# Fitting an antibody Fv to a DUF1858 domain-containing protein

A protein surface that mixes acidic side chains with exposed hydrophobic groups poses a chemical dilemma. Covering the greasy parts is favorable, but any carboxylate or backbone group covered along with them loses its water and needs a new partner. The target here, a DUF1858 domain-containing protein from Calditrichota, presented such a surface.

Target sequence: MKKQYNSTKKGYTMKITANMLIEDIVEQFPETIRPMQEMGVQCMVCGEPVWGTLEEKVKEKGMDNLEEIVQRLNDVVKNKEHVTEKGI

Starting Fv: VH: QVQLVQSGSELKKPGASVKVSCKASGYTRKLASMHWVRQAPGQGLEWMGWIELVLGEPTYADDFKGRFVFSLDTSVSTAYLQISSLKAEDTAVYYCARVNTRLFSFAYWGQGTLVTVSS VL: DIVMTQSPLSLPVTPGEPASISCKSSQSLFHSDYNKNFLAWYLQKPGQSPQLLIYWASNRASGVPDRFSGSGSGTDFTLKISRVEAEDVGVYYCKQQFALPAFGQGTKLEIK

Predicted structure:
Amino acid sequence: MKKQYNSTKKGYTMKITANMLIEDIVEQFPETIRPMQEMGVQCMVCGEPVWGTLEEKVKEKGMDNLEEIVQRLNDVVKNKEHVTEKGI
Amino acid sequence: QVQLVQSGSELKKPGASVKVSCKASGYTRKLASMHWVRQAPGQGLEWMGWIELVLGEPTYADDFKGRFVFSLDTSVSTAYLQISSLKAEDTAVYYCARVNTRLFSFAYWGQGTLVTVSS
Amino acid sequence: DIVMTQSPLSLPVTPGEPASISCKSSQSLFHSDYNKNFLAWYLQKPGQSPQLLIYWASNRASGVPDRFSGSGSGTDFTLKISRVEAEDVGVYYCKQQFALPAFGQGTKLEIK
């Protein structure tokens, strides 16, 4: 029997969703930067996050694999505990 | 209100090292970059590079690969520029600057740090 | 690398008269994803840090008087001051951020 993932197995606890801002994704999950760029989703310009949601950027690029991208990014973060502290 | 406050002026001899600090204050997002800009006396602005604040990875302009090192101490919201093996030609004002993410332009500048290298 | 070329490099003006500064880039600064030109103008007044004046070629930064205007697209950009005032003295720089940032040489504006 496969062990339950911390967040992805429950479905309702996906850490990354299509409607999240790219700036929020990369700030909370910086390990997603390289995978996004490798998949053709430009998330950084001149050291700064791009505008818009993941869905908006994927659609701007004419890509039709949004759900695959979302799943791939969630796979990248599923084995890592993330600090969720609010700003100080 | 976002502010960048740099360390004070430095007088150094050739061959020494210097470390310029740039402390950010005010509400800012963690994900950003800090840029460094040099201005030699009577000269124009020269982009030196940036350090990415999430991964801590520096990018240097070609002329600044070598003796120039960018670093961070995120615990005190401070970026550093270190210059080793100082030469007289390193005499300049060094600025830190940050991009406003909505404008993609240097909206925030430190006051500058004069480094003078003289024998 | 994108080369930024300003002209003139020295600009003496009579107070109350207009001023115009040209900035040309070696390649287009238009970014289609943003529908914007990644060109900014900065003013460095004597003894001060540079300050942002214009972003995206034509947008005035907060607090910048409306006598300053930017225009242009692609490779050719212009900063205009409709009526120069004494406080406008300083060095004006264009800068691109389409690729790794690069400044123009600067234009020194002086009152004559």

All structures and binding outcomes below were computed, and none was measured in an experiment. Binder residues are labeled VH or VL and numbered sequentially along each chain. Each candidate was made from the baseline, the best design up to that point, and compared with it.

## VH A32G

Given VH A32G, the model expected improved binding. The starting Fv had no reliable placement on the target, whereas this candidate settled with VH G32, in CDR-H1, just grazing target G47 and E48. Glycine offered little contact itself, so removing the methyl group probably made room or freed the backbone. This became the baseline.

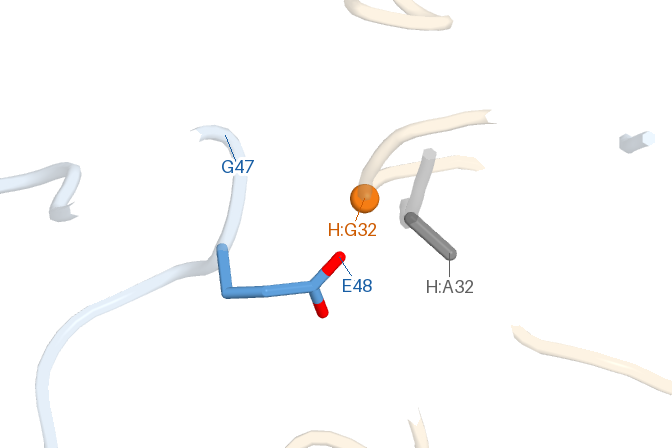
VH A32G near target G47 and E48, with the old side chain gray, the new residue orange and the target's residues blue. Here and below, any dashes link polar atoms that lie close in one sampled model; the discussion ignores those that don't recur across predictions.

## VH S33N/VL D33Y

The VH S33N/VL D33Y candidate looked like a step backward in the prediction. VH S33 had rested on target G47 and hydrogen-bonded to E48 through both backbone and side chain; asparagine kept only a side-chain bond. In CDR-L1, tyrosine removed a charge repulsion with target E60 and lay against K61. However, VH T101 lost its bonds to target E48 and W51, and VH R102 its salt bridge to target E23. The blame could not be divided between the replacements.

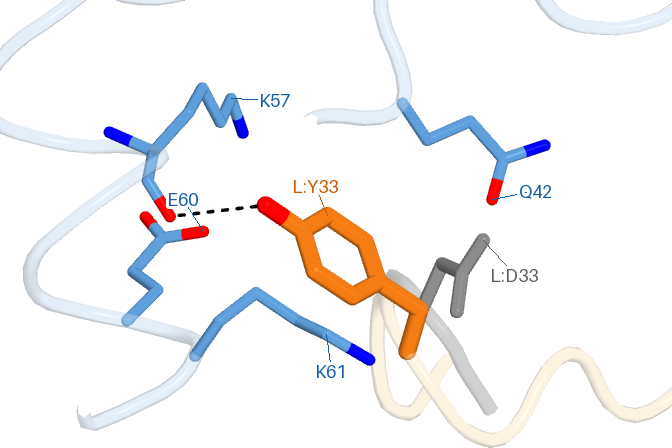
VL D33Y near target K57, E60 and K61, with the old binder laid onto the new pose.

## VH V99H

With VH V99H, the binder was predicted to grip about as well as before. Histidine kept this CDR-H3 position against target E48 and added a hydrogen bond to it. VH S33 gained a bond to the target G47 backbone but lost those to E48, and VH T101 lost its bond to target W51. Gains and losses seemingly canceled, and valine stayed.

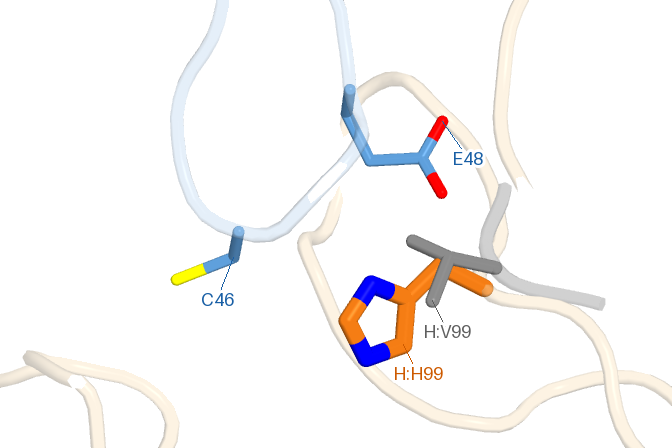
VH V99H beside target C46 and E48.

## VH K30D/L31P

Given VH K30D/L31P, expected binding was essentially unaltered. The VH K30 backbone had hydrogen-bonded to target E27, whereas aspartate put a like charge near it. Proline preserved leucine's packing against target V26, E27 and P49 and exchanged M44 for E23, which may explain the tolerance. Neither replacement was retained from this candidate.

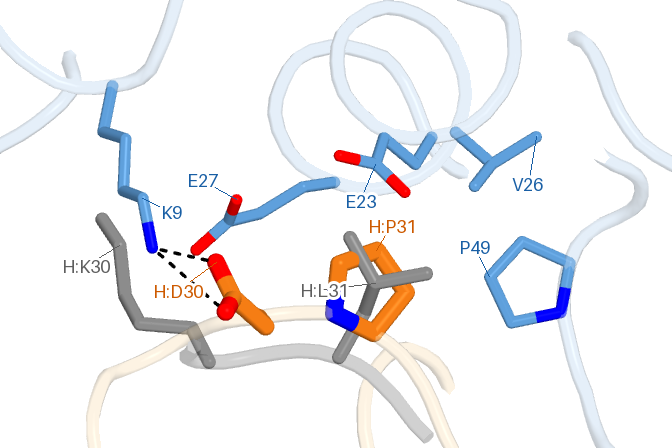
VH K30D/L31P near target E23, V26, E27 and P49, with the old binder laid onto the new pose.

## VH S33Y

VH S33Y looked like a long step backward in predicted binding. The model could no longer place the Fv with confidence. Serine had fitted closely against target G47 and E48, and an aromatic ring was probably too large for that space.

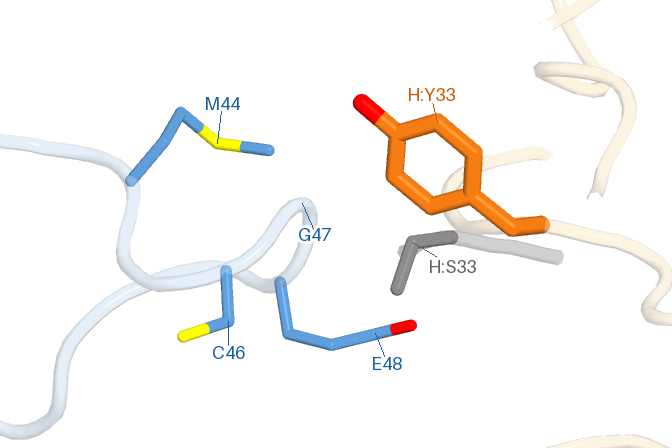
VH S33Y with target M44, C46, G47 and E48.

## VH K30D/VL Q97H

With VH K30D/VL Q97H, the modelled grip improved. In CDR-L3, glutamine had only brushed target C46, and histidine packed against it. VH D30 gave up the backbone bond to target E27, and VH F104 slipped off target W51. The new packing was a plausible source of the gain, but VL Q97H was never tested alone. Both replacements entered the baseline.

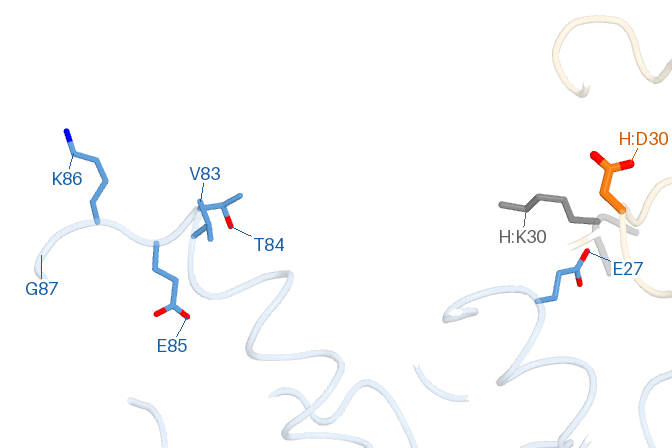
VH K30D with target E27 and the stretch from V83 to G87.

## VH S33R/VL Y34V

Given VH S33R/VL Y34V, the model expected greatly diminished binding. No dependable complex emerged. Arginine put a long side chain where serine had nestled against target G47 and E48, while valine removed a ring that had lain on target W51. Either could have done the damage, although crowding would agree with VH S33Y.

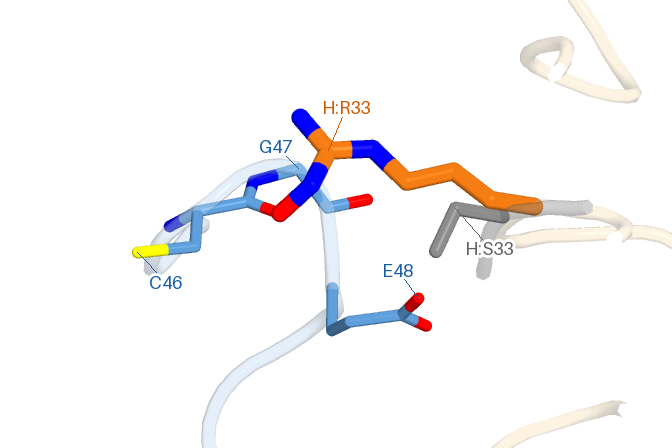
VH S33R with target C46, G47 and E48.

## VH V99K

Honestly, VH V99K looked like a major setback in the prediction. Lysine still lay against target E48 but formed no salt bridge, bonding instead to the C46 backbone. VH S33 lost its side-chain bond to target E48 and VH T101 left target P49, though VH S33 gained a backbone bond to target G47 and VH F104 regained target W51. Since histidine had been tolerated, the cost may have come from enclosing an unpaired charge.

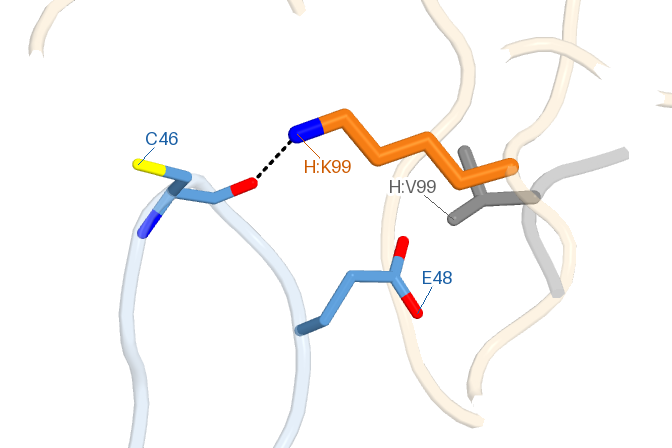
VH V99K beside target C46 and E48.

## VH T101R

With VH T101R, the predicted grip weakened. Arginine kept the backbone bond to target W51, formed a salt bridge with E23 and bonded to the P49 backbone. It surrendered threonine's hydrogen bond to target E48 and packing against P49, and VH R29 lost its packing against target E27. The short side chain's close fit was apparently worth more than the new ion pair.

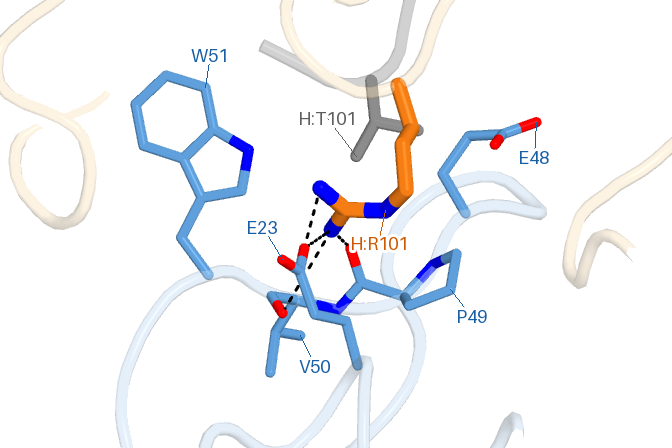
VH T101R among target E23, E48, P49 and W51.

## VH E52L

Given VH E52L, the model expected stronger binding. In CDR-H2, glutamate had leaned on target M44, whereas leucine covered G47. Around it, VH S33 gained a backbone-to-backbone bond with target G47, VL H97 bonded to the target C46 backbone, and VL Y34 reached target V45. Exchanging a carboxylate for a hydrocarbon likely let this target loop seat more snugly. The candidate became the baseline.

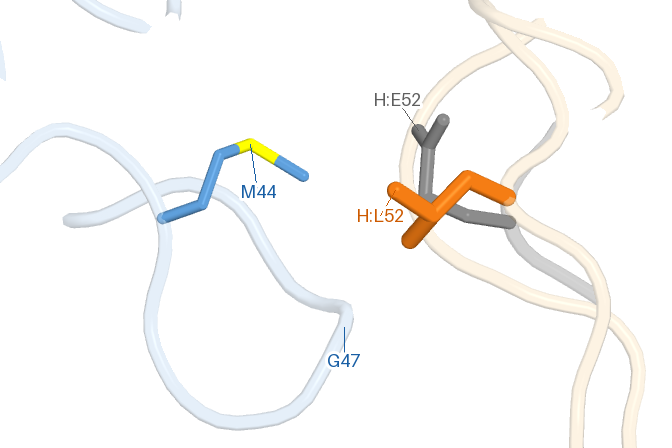
VH E52L with target M44 and G47.

## VH W50H/VL F98L

VH W50H/VL F98L looked like a loss in computed binding. Tryptophan had covered target C46 and G47, which histidine scarcely reached, while VL position 98 made only glancing contact before and after. VH H35 gained a bond to target E48, but VH S33 and T101 lost their side-chain bonds to it. The smaller ring at VH position 50 was the likelier cause, though it was not isolated.

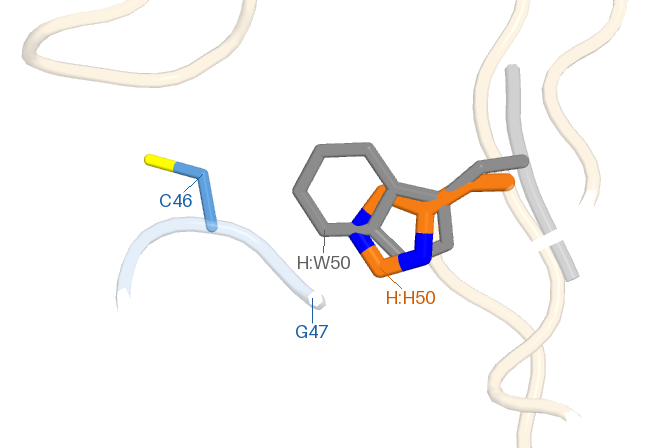
VH W50H beside target C46 and G47.

## VH G32Y

With VH G32Y, the binder was predicted to grip far worse. Tyrosine packed against target P49, which glycine had only skimmed, but neighboring VH L31 lost its hold on target E23, E27 and P49. The ring appeared to displace its neighbor, consistent with glycine's earlier advantage over alanine.

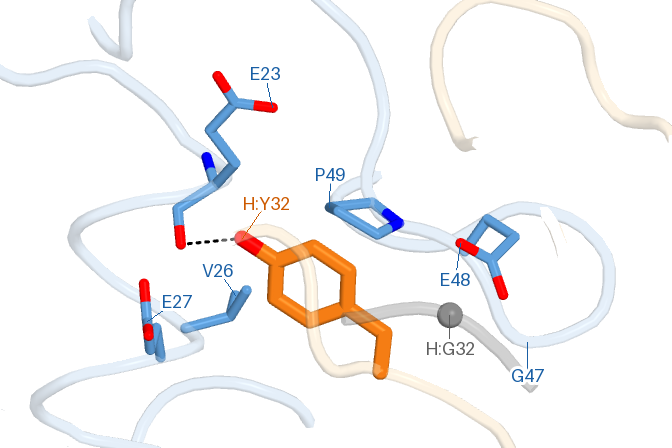
VH G32Y near target E23, E27, G47, E48 and P49.

## VH W50I

Given VH W50I, expected binding fell sharply. The Fv no longer had a trustworthy placement. Isoleucine is hydrophobic but, like histidine, lacks the breadth of the indole that had spanned target C46 and G47, suggesting that a wide, flat surface mattered.

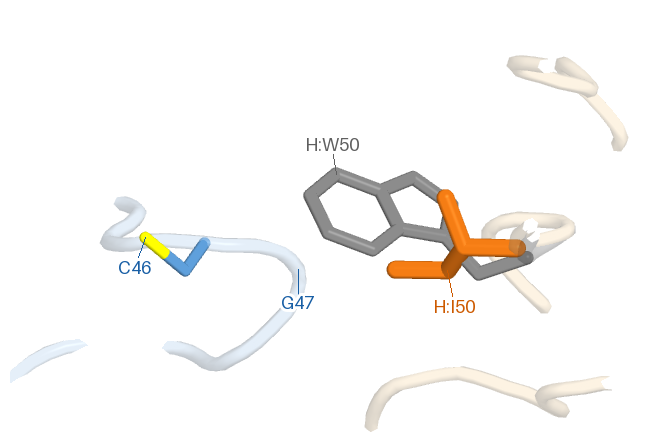
VH W50I with target C46 and G47, the variant laid onto the earlier design's pose.

## VH S33F

VH S33F looked like another large step backward in the model. No convincing complex formed. Serine had by now been hydrogen-bonded to both target G47 and E48, and phenylalanine removed its hydroxyl while presumably crowding the loop as tyrosine had.

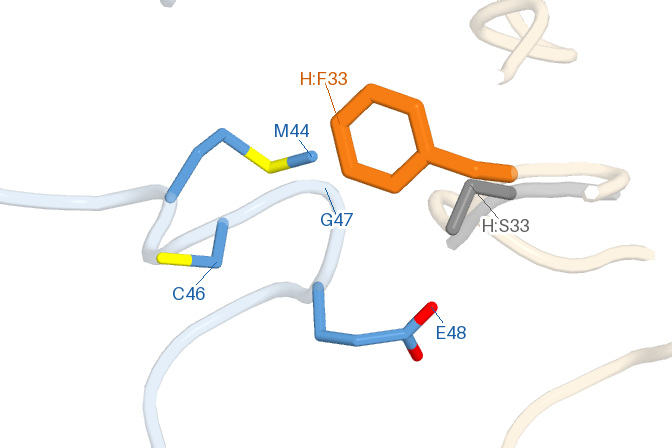
VH S33F with target M44, C46, G47 and E48, the variant laid onto the earlier design's pose.

## VH L52Y

With VH L52Y, the computed grip was worse. Tyrosine reached target I33 and M44 but abandoned G47, and VH S33 lost its side-chain bond to target E48. Like the original glutamate, it favored target M44, so covering G47 seemed the more useful role. Leucine stayed.

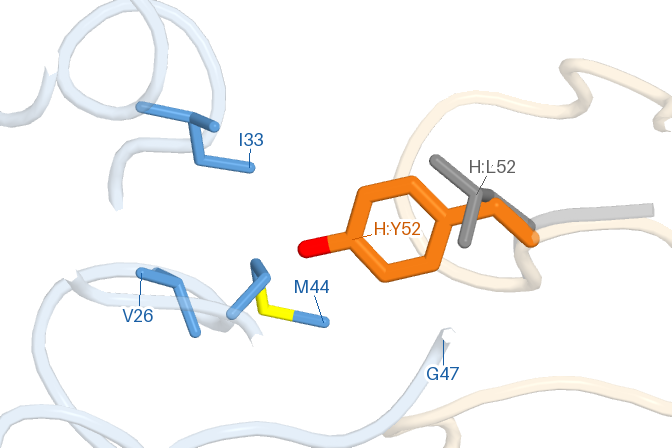
VH L52Y among target V26, I33, M44 and G47.

## VH K30D/A32G/E52L with VL Q97H

The best design carried these four replacements. Its predicted binding was far better than that of the starting Fv, with moderate confidence in the modelled interface.

Final Fv: VH: QVQLVQSGSELKKPGASVKVSCKASGYTRDLGSMHWVRQAPGQGLEWMGWILLVLGEPTYADDFKGRFVFSLDTSVSTAYLQISSLKAEDTAVYYCARVNTRLFSFAYWGQGTLVTVSS VL: DIVMTQSPLSLPVTPGEPASISCKSSQSLFHSDYNKNFLAWYLQKPGQSPQLLIYWASNRASGVPDRFSGSGSGTDFTLKISRVEAEDVGVYYCKQHFALPAFGQGTKLEIK

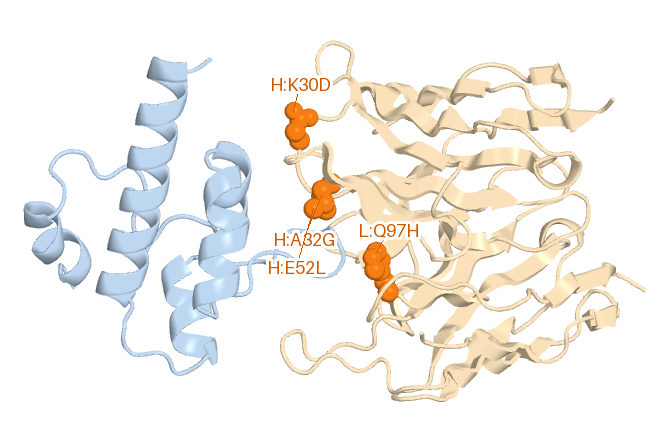
The whole final complex, with the target pale blue, the binder pale orange and side chains that differ from the start as orange spheres.

## What this target asked of a binder

The predictions favored a close fit around the target loop from V45 to W51. At its center they preferred small residues: glycine at VH position 32, and the hydroxyls of VH S33 and T101 to satisfy target E48, with valine or histidine alongside at VH position 99. Target C46 and G47 were best covered by the broad ring of VH W50 and the aliphatic VH L52, joined by VL H97, whose benefit was seen only together with VH K30D.

Farther out, VL Y34 and W56 set aromatic rings against target W51, VH F104 met target V45, and VH L31 lay across target E23, E27 and P49. Salt bridges linked VH R29 to target D24 and E27, VH R102 to target E23, and VL D33 to target K61. None of these outer positions was tested singly.

The predictions disfavored bulk at VH positions 32 and 33, a smaller side chain at 50, glutamate or tyrosine at 52, and lysine at 99 or arginine at 101. Even on this acidic site, they rewarded snug packing and short polar side chains over added positive charge at the center.